Researcher: The target is a bacterial DUF2442 domain-containing protein: MSAYWTVKNVEPLKEYRILLTFEKGIKKIFDMKPYLKYPMYKTLENTAVFNMVHTNGETVVWNDEIDIAPETLYEKGITYND

The starting nanobody is: QLQLVESGGGLVQPGGSLRLSCAASGFPFDLHGMAWVRQPHGKGLEYIATIRVLGGEIYYSDSVKGRFTISRDNAKNTLYLQMNSLKPEDTAMYYCARLNFGRGGYIAYKGQGTQVTVSS

The predicted pose of the binder on its target:
Amino acid sequence: MSAYWTVKNVEPLKEYRILLTFEKGIKKIFDMKPYLKYPMYKTLENTAVFNMVHTNGETVVWNDEIDIAPETLYEKGITYND
Amino acid sequence: QLQLVESGGGLVQPGGSLRLSCAASGFPFDLHGMAWVRQPHGKGLEYIATIRVLGGEIYYSDSVKGRFTISRDNAKNTLYLQMNSLKPEDTAMYYCARLNFGRGGYIAYKGQGTQVTVSS
């Protein structure tokens, strides 16, 4: 089932941001910096780990274990226009 | 530090109601789906309800559907379970759980639990 918040593509950006492309082609930038203080996300401070982000067809995942609800990425992301 | 603290359990007669709460801290609550799971004494875990982060896409097991209601308040970092029409077979330890979305929404962390006992 594809919802409008399904993450079709993700690119890591500088300064712990990610560029997201959603189901209907809308693009948004989401800032991970505020969340790196939480132990579950702290490993992402290592940029080699952060840059391994990918989509599993629903949302973004790091190391197959660290993820974020796609609804939150959609609601809190800042719209990106080319 | 990640914590999930369940409360609201107790002893109740058949047909009664209880409302469970789960206070979450140490992680960004509004980034994760949540679940209630239960474990009857001497048995395995049973998934009973799940809720996505924005309060939509709720799922219930057949054993509780129509009697239990899951909800969340992201402003208070709290998950709830309203349990109505309780039966002796609902007797179990009830756990609040944080889900990951990566491999189909599995339990990443589970609290200490709160006991619910339904008996005459």

Modeller: All structures and outcomes here come from computational predictions of the interface, not from measurements.

Researcher: What does G102->A do in the binder?

Modeller: It is predicted to improve binding and becomes the parent. Glycine makes backbone hydrogen bonds to target N56 and D67. Alanine keeps the latter and packs against target V61 and D67, while binder R103 gains a salt bridge with target E65. The methyl probably fills a small gap.

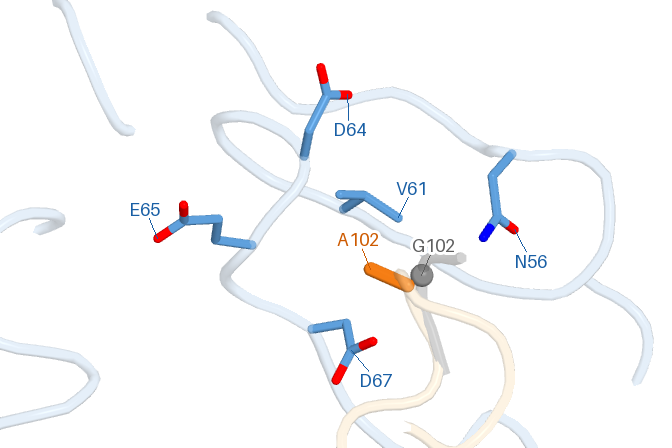
G102->A beside target N56, V61, E65 and D67, with the old side chain gray, the new one orange and target residues blue. Dashes in these pictures mark polar contacts in a single prediction; the text follows the consensus of the predictions, so the two can differ.

Researcher: How does P28->L fare?

Modeller: It ranks far lower. Proline rests against target Y35, Y38 and Y41, whereas the leucine variant cannot be placed reliably. A compact, rigid ring may suit these tyrosines and help shape the binder's loop.

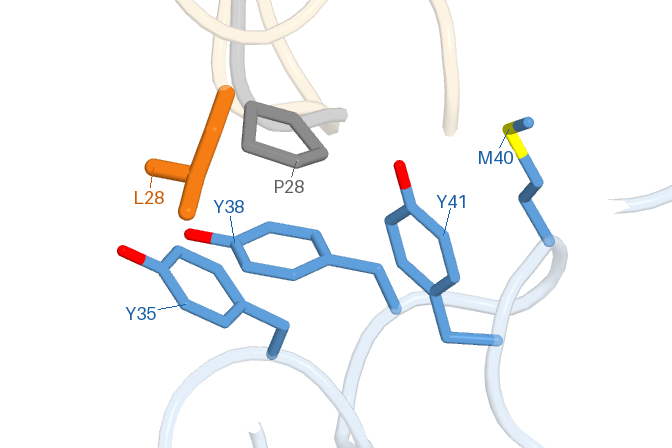
P28->L with target Y35, Y38, M40 and Y41.

Researcher: And L31->I?

Modeller: It is predicted to weaken binding greatly. Leucine nestles among target Y35, Y41, I68 and T72, with a main-chain hydrogen bond to A69. Isoleucine branches nearer the backbone and might fit less easily, but its complex is too uncertain to show that.

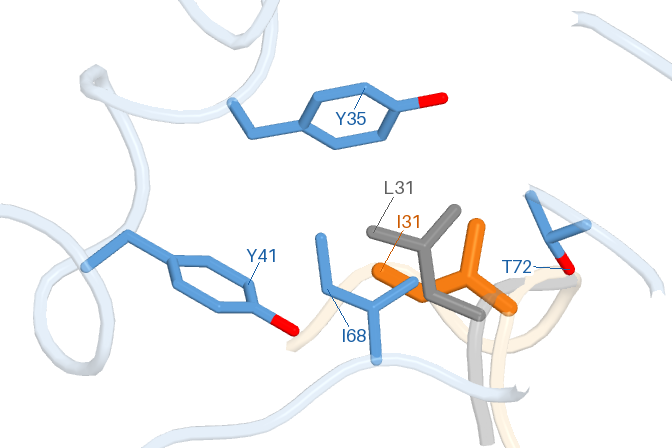
L31->I with target Y35, Y41, I68 and T72.

Researcher: What about R98->S/N100->D/A102->S?

Modeller: This variant is inferior by the score and has no dependable binding geometry. In the parent, R98 lies against target M40, N100 hydrogen-bonds to the target's E65 backbone, and A102 meets target V61 and D67. Aspartate could be repelled by that acidic loop, though the replacements cannot be judged separately.

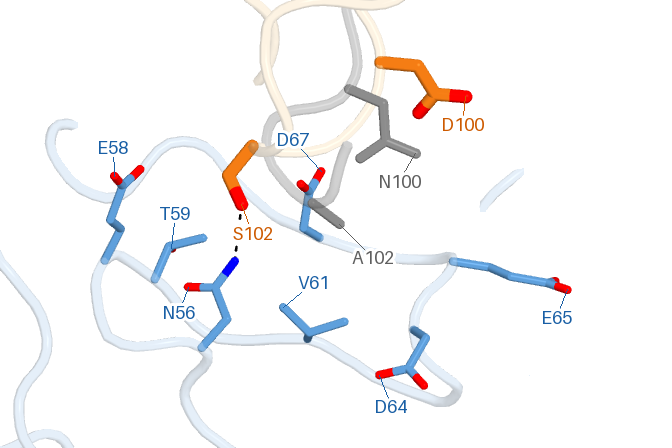
A102->S and N100->D with target V61, D64, E65 and D67.

Researcher: What happens with V53->Y?

Modeller: It is predicted to be strongly deleterious. Valine sits against target A69 and E71, where a helix begins. No convincing complex emerges with tyrosine, perhaps because its ring needs more room than this spot offers.

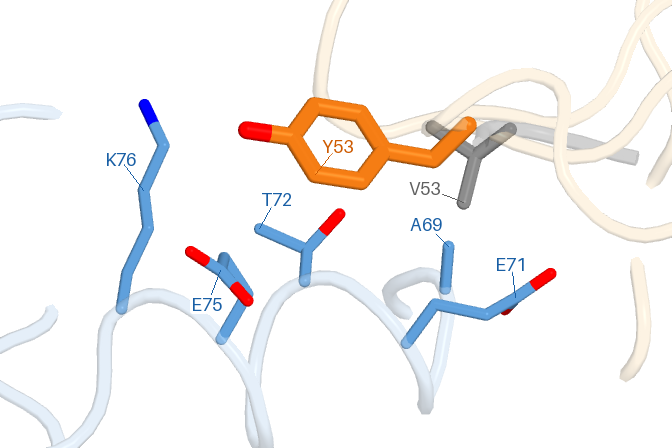
V53->Y with target A69, E71 and T72.

Researcher: How does L31->Y/R52->Y/R98->V compare?

Modeller: It ranks far below the parent, and its placement is unresolved. It adds a hydroxyl at leucine's largely hydrophobic site, removes the charge that pairs with target E58 and E71, and shortens the side chain on target M40. Any of these could contribute.

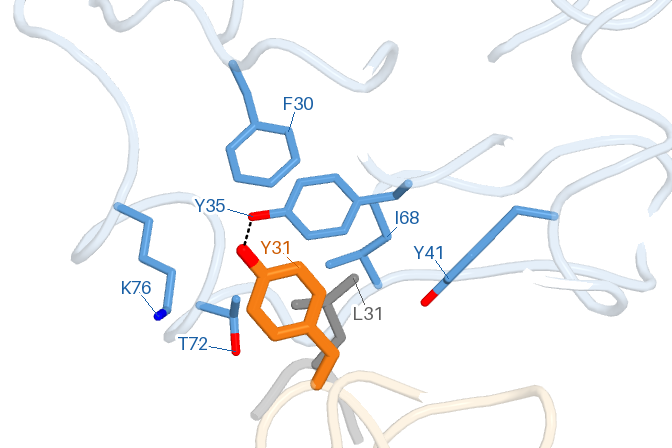
L31->Y with target F30, Y35, Y41, I68 and T72.

Researcher: And P28->I/R52->H/A102->K?

Modeller: That is predicted to impair binding severely, leaving no trustworthy arrangement to inspect. The proline on the target's tyrosines is gone, as is the arginine bridging to target E58 and E71. Lysine may also be too long for alanine's place beside target V61.

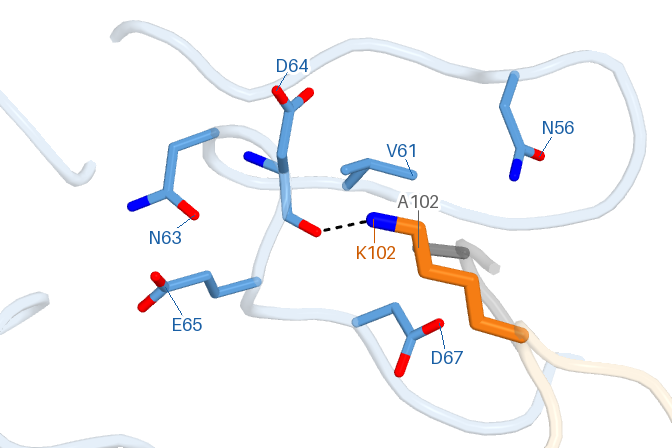
A102->K with target N56, V61, E65 and D67.

Researcher: What does F27->V/R52->T/R98->V do?

Modeller: It ranks lower. Threonine loses the salt bridges to target E58 and E71. Binder V53 also leaves target E71, and binder R103 parts from target E65. By contrast, V27 grazes target Y38 and M40 as phenylalanine does, and V98 still meets M40, now joined by binder Y109. The lost charge at 52 is therefore a plausible cause, though not an isolated one.

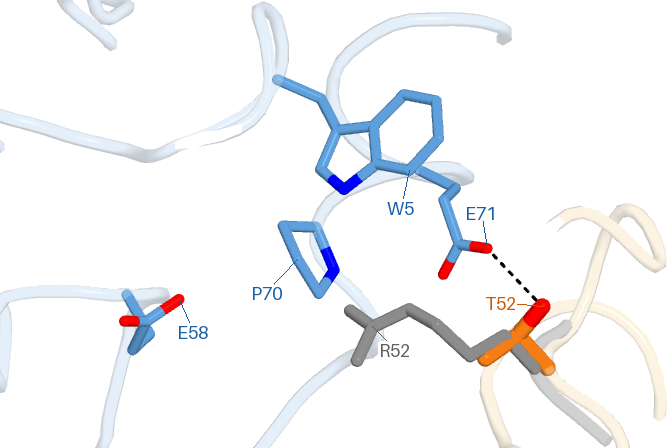
R52->T with target W5, E58, P70 and E71.

Researcher: What about F27->D/D30->R/L54->R?

Modeller: By the score it is far inferior, and its contacts cannot be assigned. The parent's D30 forms a salt bridge with target K76, and its L54 leans on target E71. Arginine at 30 would turn attraction to that lysine into repulsion, which may be part of the cost.

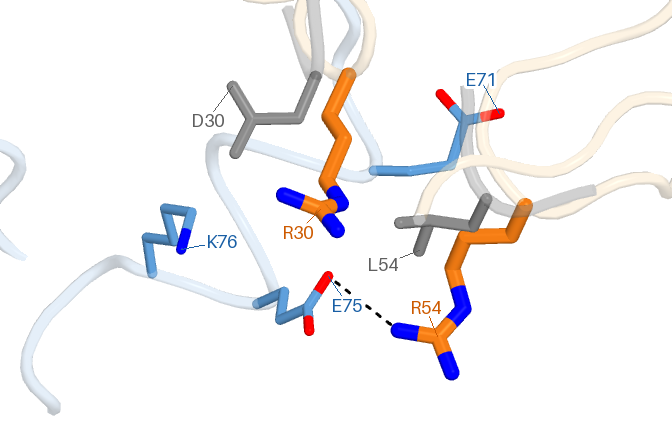
D30->R and L54->R with target E71, E75 and K76.

Researcher: And F27->D/L54->E/N100->S?

Modeller: It is predicted to be neutral, so the parent stays. D27 packs against target M40 and hydrogen-bonds to its backbone, S100 bonds to target D67 instead of E65, and E54 only skims target E71 and E75. Binder H32 switches its hydrogen bond from target Y41 to D67. Binder F101 gains packing on target D67 and I68, while binder P28 loses target Y35 and Y41. Gains and losses seem to cancel.

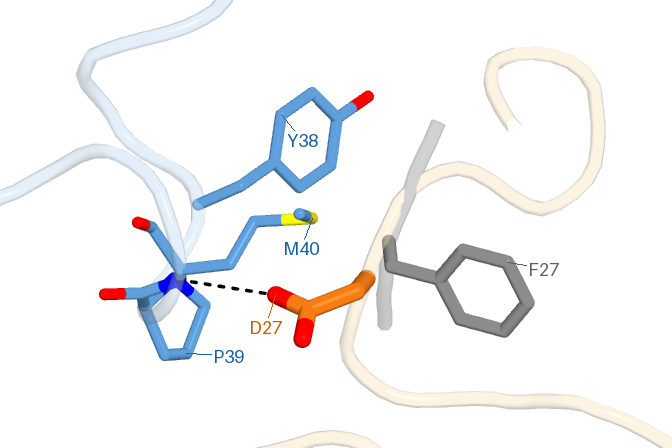
F27->D with target Y38, P39 and M40.

Researcher: How does R103->N fare?

Modeller: It ranks about level with the parent and is not kept. A hydrogen bond to the target's D64 backbone replaces the salt bridge with E65, suggesting that this charge pair is dispensable when another polar contact stands in.

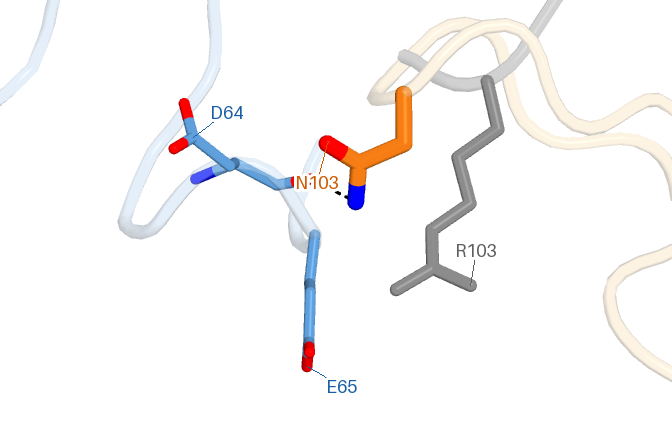
R103->N with target D64 and E65.

Researcher: What happens with D30->S?

Modeller: Binding is predicted to weaken. Serine retains the backbone hydrogen bond to target T72 but cannot form the salt bridge with K76. With nothing else replaced, this points to the value of the negative charge.

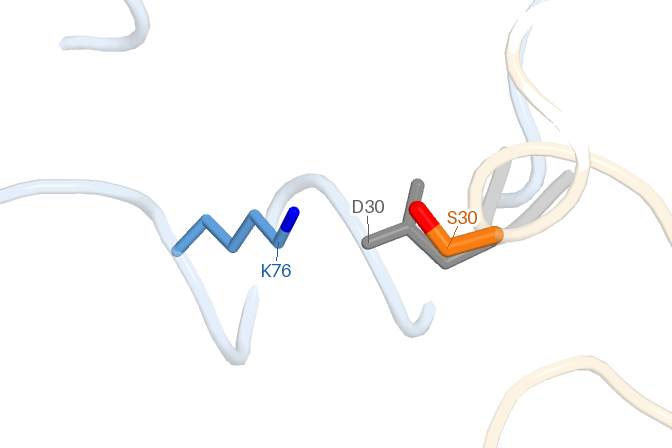
D30->S with target K76.

Researcher: And D30->P?

Modeller: It also ranks lower, this time without a reliable model of the complex. Proline offers target K76 no charge, and its constrained backbone might disturb the hydrogen bond to target T72.

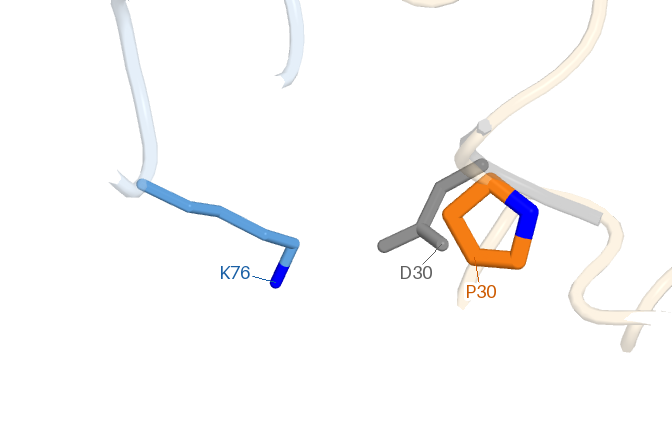
D30->P with target K76.

Researcher: How does D30->N/L31->I/N100->Q compare?

Modeller: The combination is predicted to be deleterious. N30 loses the salt bridge to target K76 and the hydrogen bond to T72, and binder A102 stops packing against target D67. Q100 keeps the bond to target E65 and adds packing there. I31 retains leucine's partners, so isoleucine can fit, and the contacts do not explain why it fares so poorly alone.

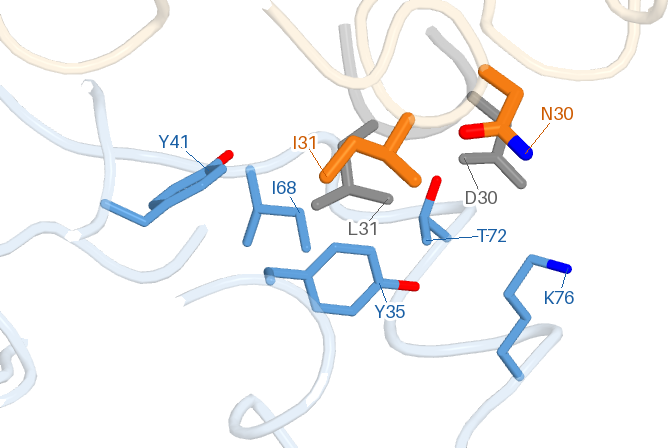
L31->I and D30->N with target Y35, Y41, I68, T72 and K76.

Researcher: What does L31->F do?

Modeller: It is predicted to strengthen binding greatly and joins A102 in the parent. Phenylalanine preserves leucine's contacts, including the main-chain bond to target A69, and also reaches target F30 and K76. Binder F27 settles against target M40 too. The larger, flat ring appears to fill this aromatic pocket more completely.

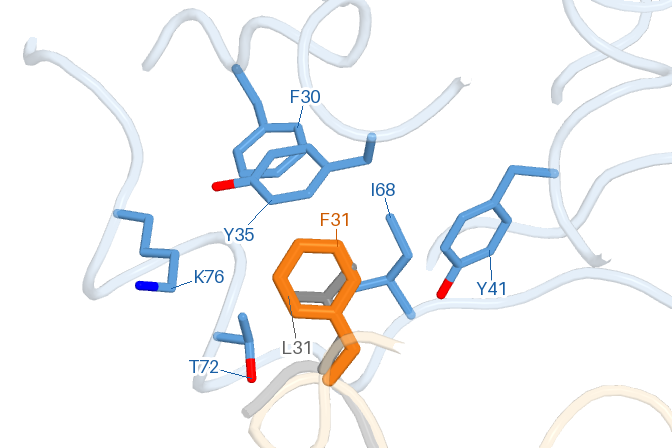
L31->F with target F30, Y35, Y41, I68, T72 and K76.

Researcher: What about L54->Y/G56->D/F101->E?

Modeller: It is superior by the score, and all three replacements carry forward. Y54 extends leucine's contact with target E71 along the helix to T72 and E75. D56 packs against target W5, where glycine has no steady partner, and E101 keeps the backbone bond to target D67. Binder R52 gains packing on target E71 and binder V53 a backbone bond to it, although V53 leaves target A69 and binder F27 loses its packing on target M40. The gains apparently outweigh placing D56 near target E71 and E101 near target E58, both like-charge pairings, but no single replacement can be credited.

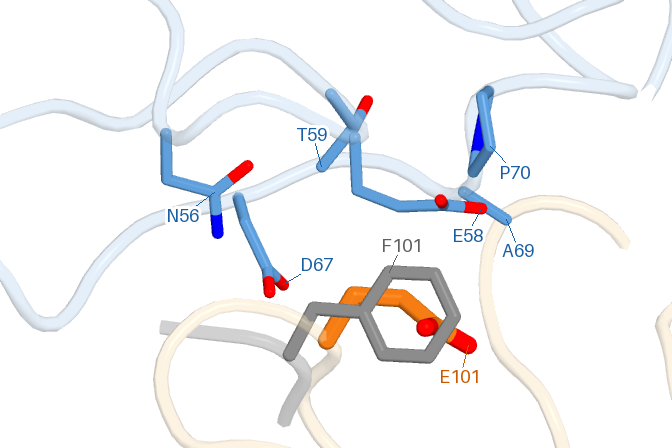
F101->E with target N56, E58, D67 and A69.

Researcher: And D30->F/R52->M/N100->R?

Modeller: It ranks much lower. The new phenylalanine lies against target Y35, T72 and K76 but forfeits the salt bridge, and methionine gives up those to target E58 and E71. Binder F31 loses target K76, and binder V53 loses target E71. R100 pairs with target D67 and bonds to the D64 backbone, which seems too little compensation.

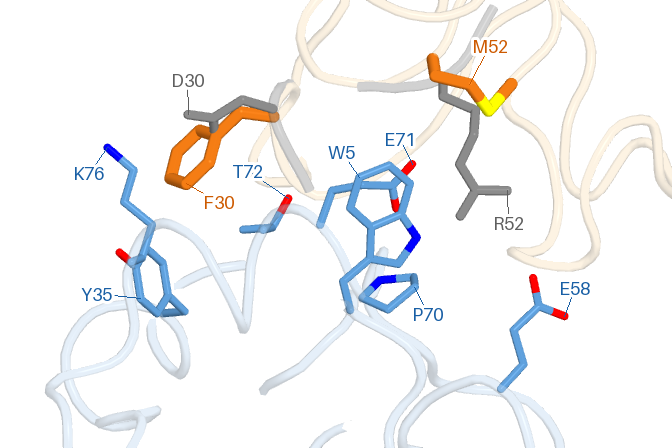
D30->F and R52->M with target Y35, E58, E71, T72 and K76.

Researcher: How does F31->Y/D56->S/E57->T fare?

Modeller: It is predicted to impair binding sharply. Y31 keeps phenylalanine's contacts and adds a hydrogen bond to target Y35. However, S56 only brushes target W5, T57 loses glutamate's faint contact with it, and binder V53 trades target E71 for A69. Burying a hydroxyl may be costly, or the loosening around target W5 and E71 may matter more.

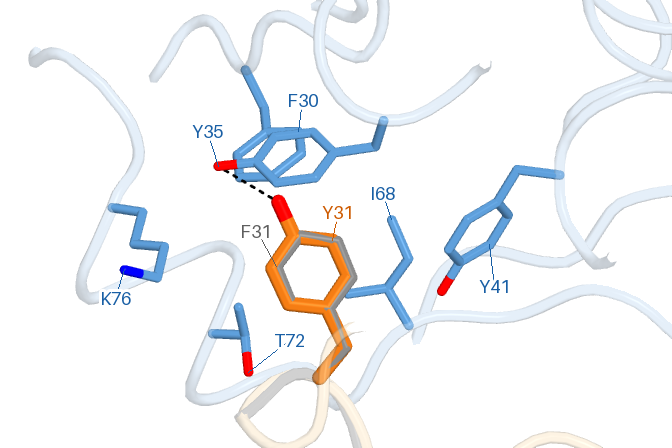
F31->Y with target F30, Y35, Y41, I68, T72 and K76.

Researcher: Which design ranks highest overall?

Modeller: The one carrying L31->F/L54->Y/G56->D/F101->E/G102->A, which ranks far above the start and has a confidently predicted interface. Its sequence is: QLQLVESGGGLVQPGGSLRLSCAASGFPFDFHGMAWVRQPHGKGLEYIATIRVYGDEIYYSDSVKGRFTISRDNAKNTLYLQMNSLKPEDTAMYYCARLNEARGGYIAYKGQGTQVTVSS

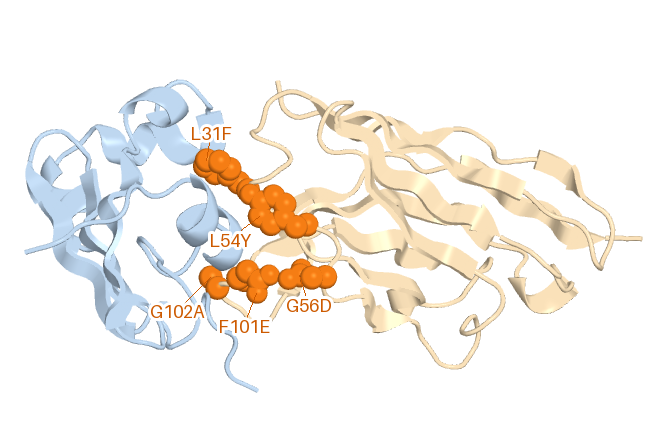
The whole final complex, with the target pale blue, the binder pale orange and side chains that differ from the start as orange spheres.

Researcher: What does this target want from a binder?

Modeller: The predictions favor phenylalanine at binder position 31, in the pocket lined by target F30, Y35, Y41 and I68. Beside it, they favor proline at 28 against the target's tyrosines and aspartate at 30 opposite target K76. Compact side chains suit two other sites: valine at 53 by target E71, and alanine at 102 by target V61 and D67.

Arginine at 52, pairing with target E58 and E71, looks worth keeping, and binder Y54, D56 and E101 are favored as a set, though both conclusions rest on combined replacements. Binder positions 27, 100 and 103 appear more tolerant. The predictions argue against removing the charges at 30 or 52, and against leucine at 28, tyrosine at 53 or isoleucine at 31. Tyrosine at 31 is also suspect, although it appears only alongside other replacements.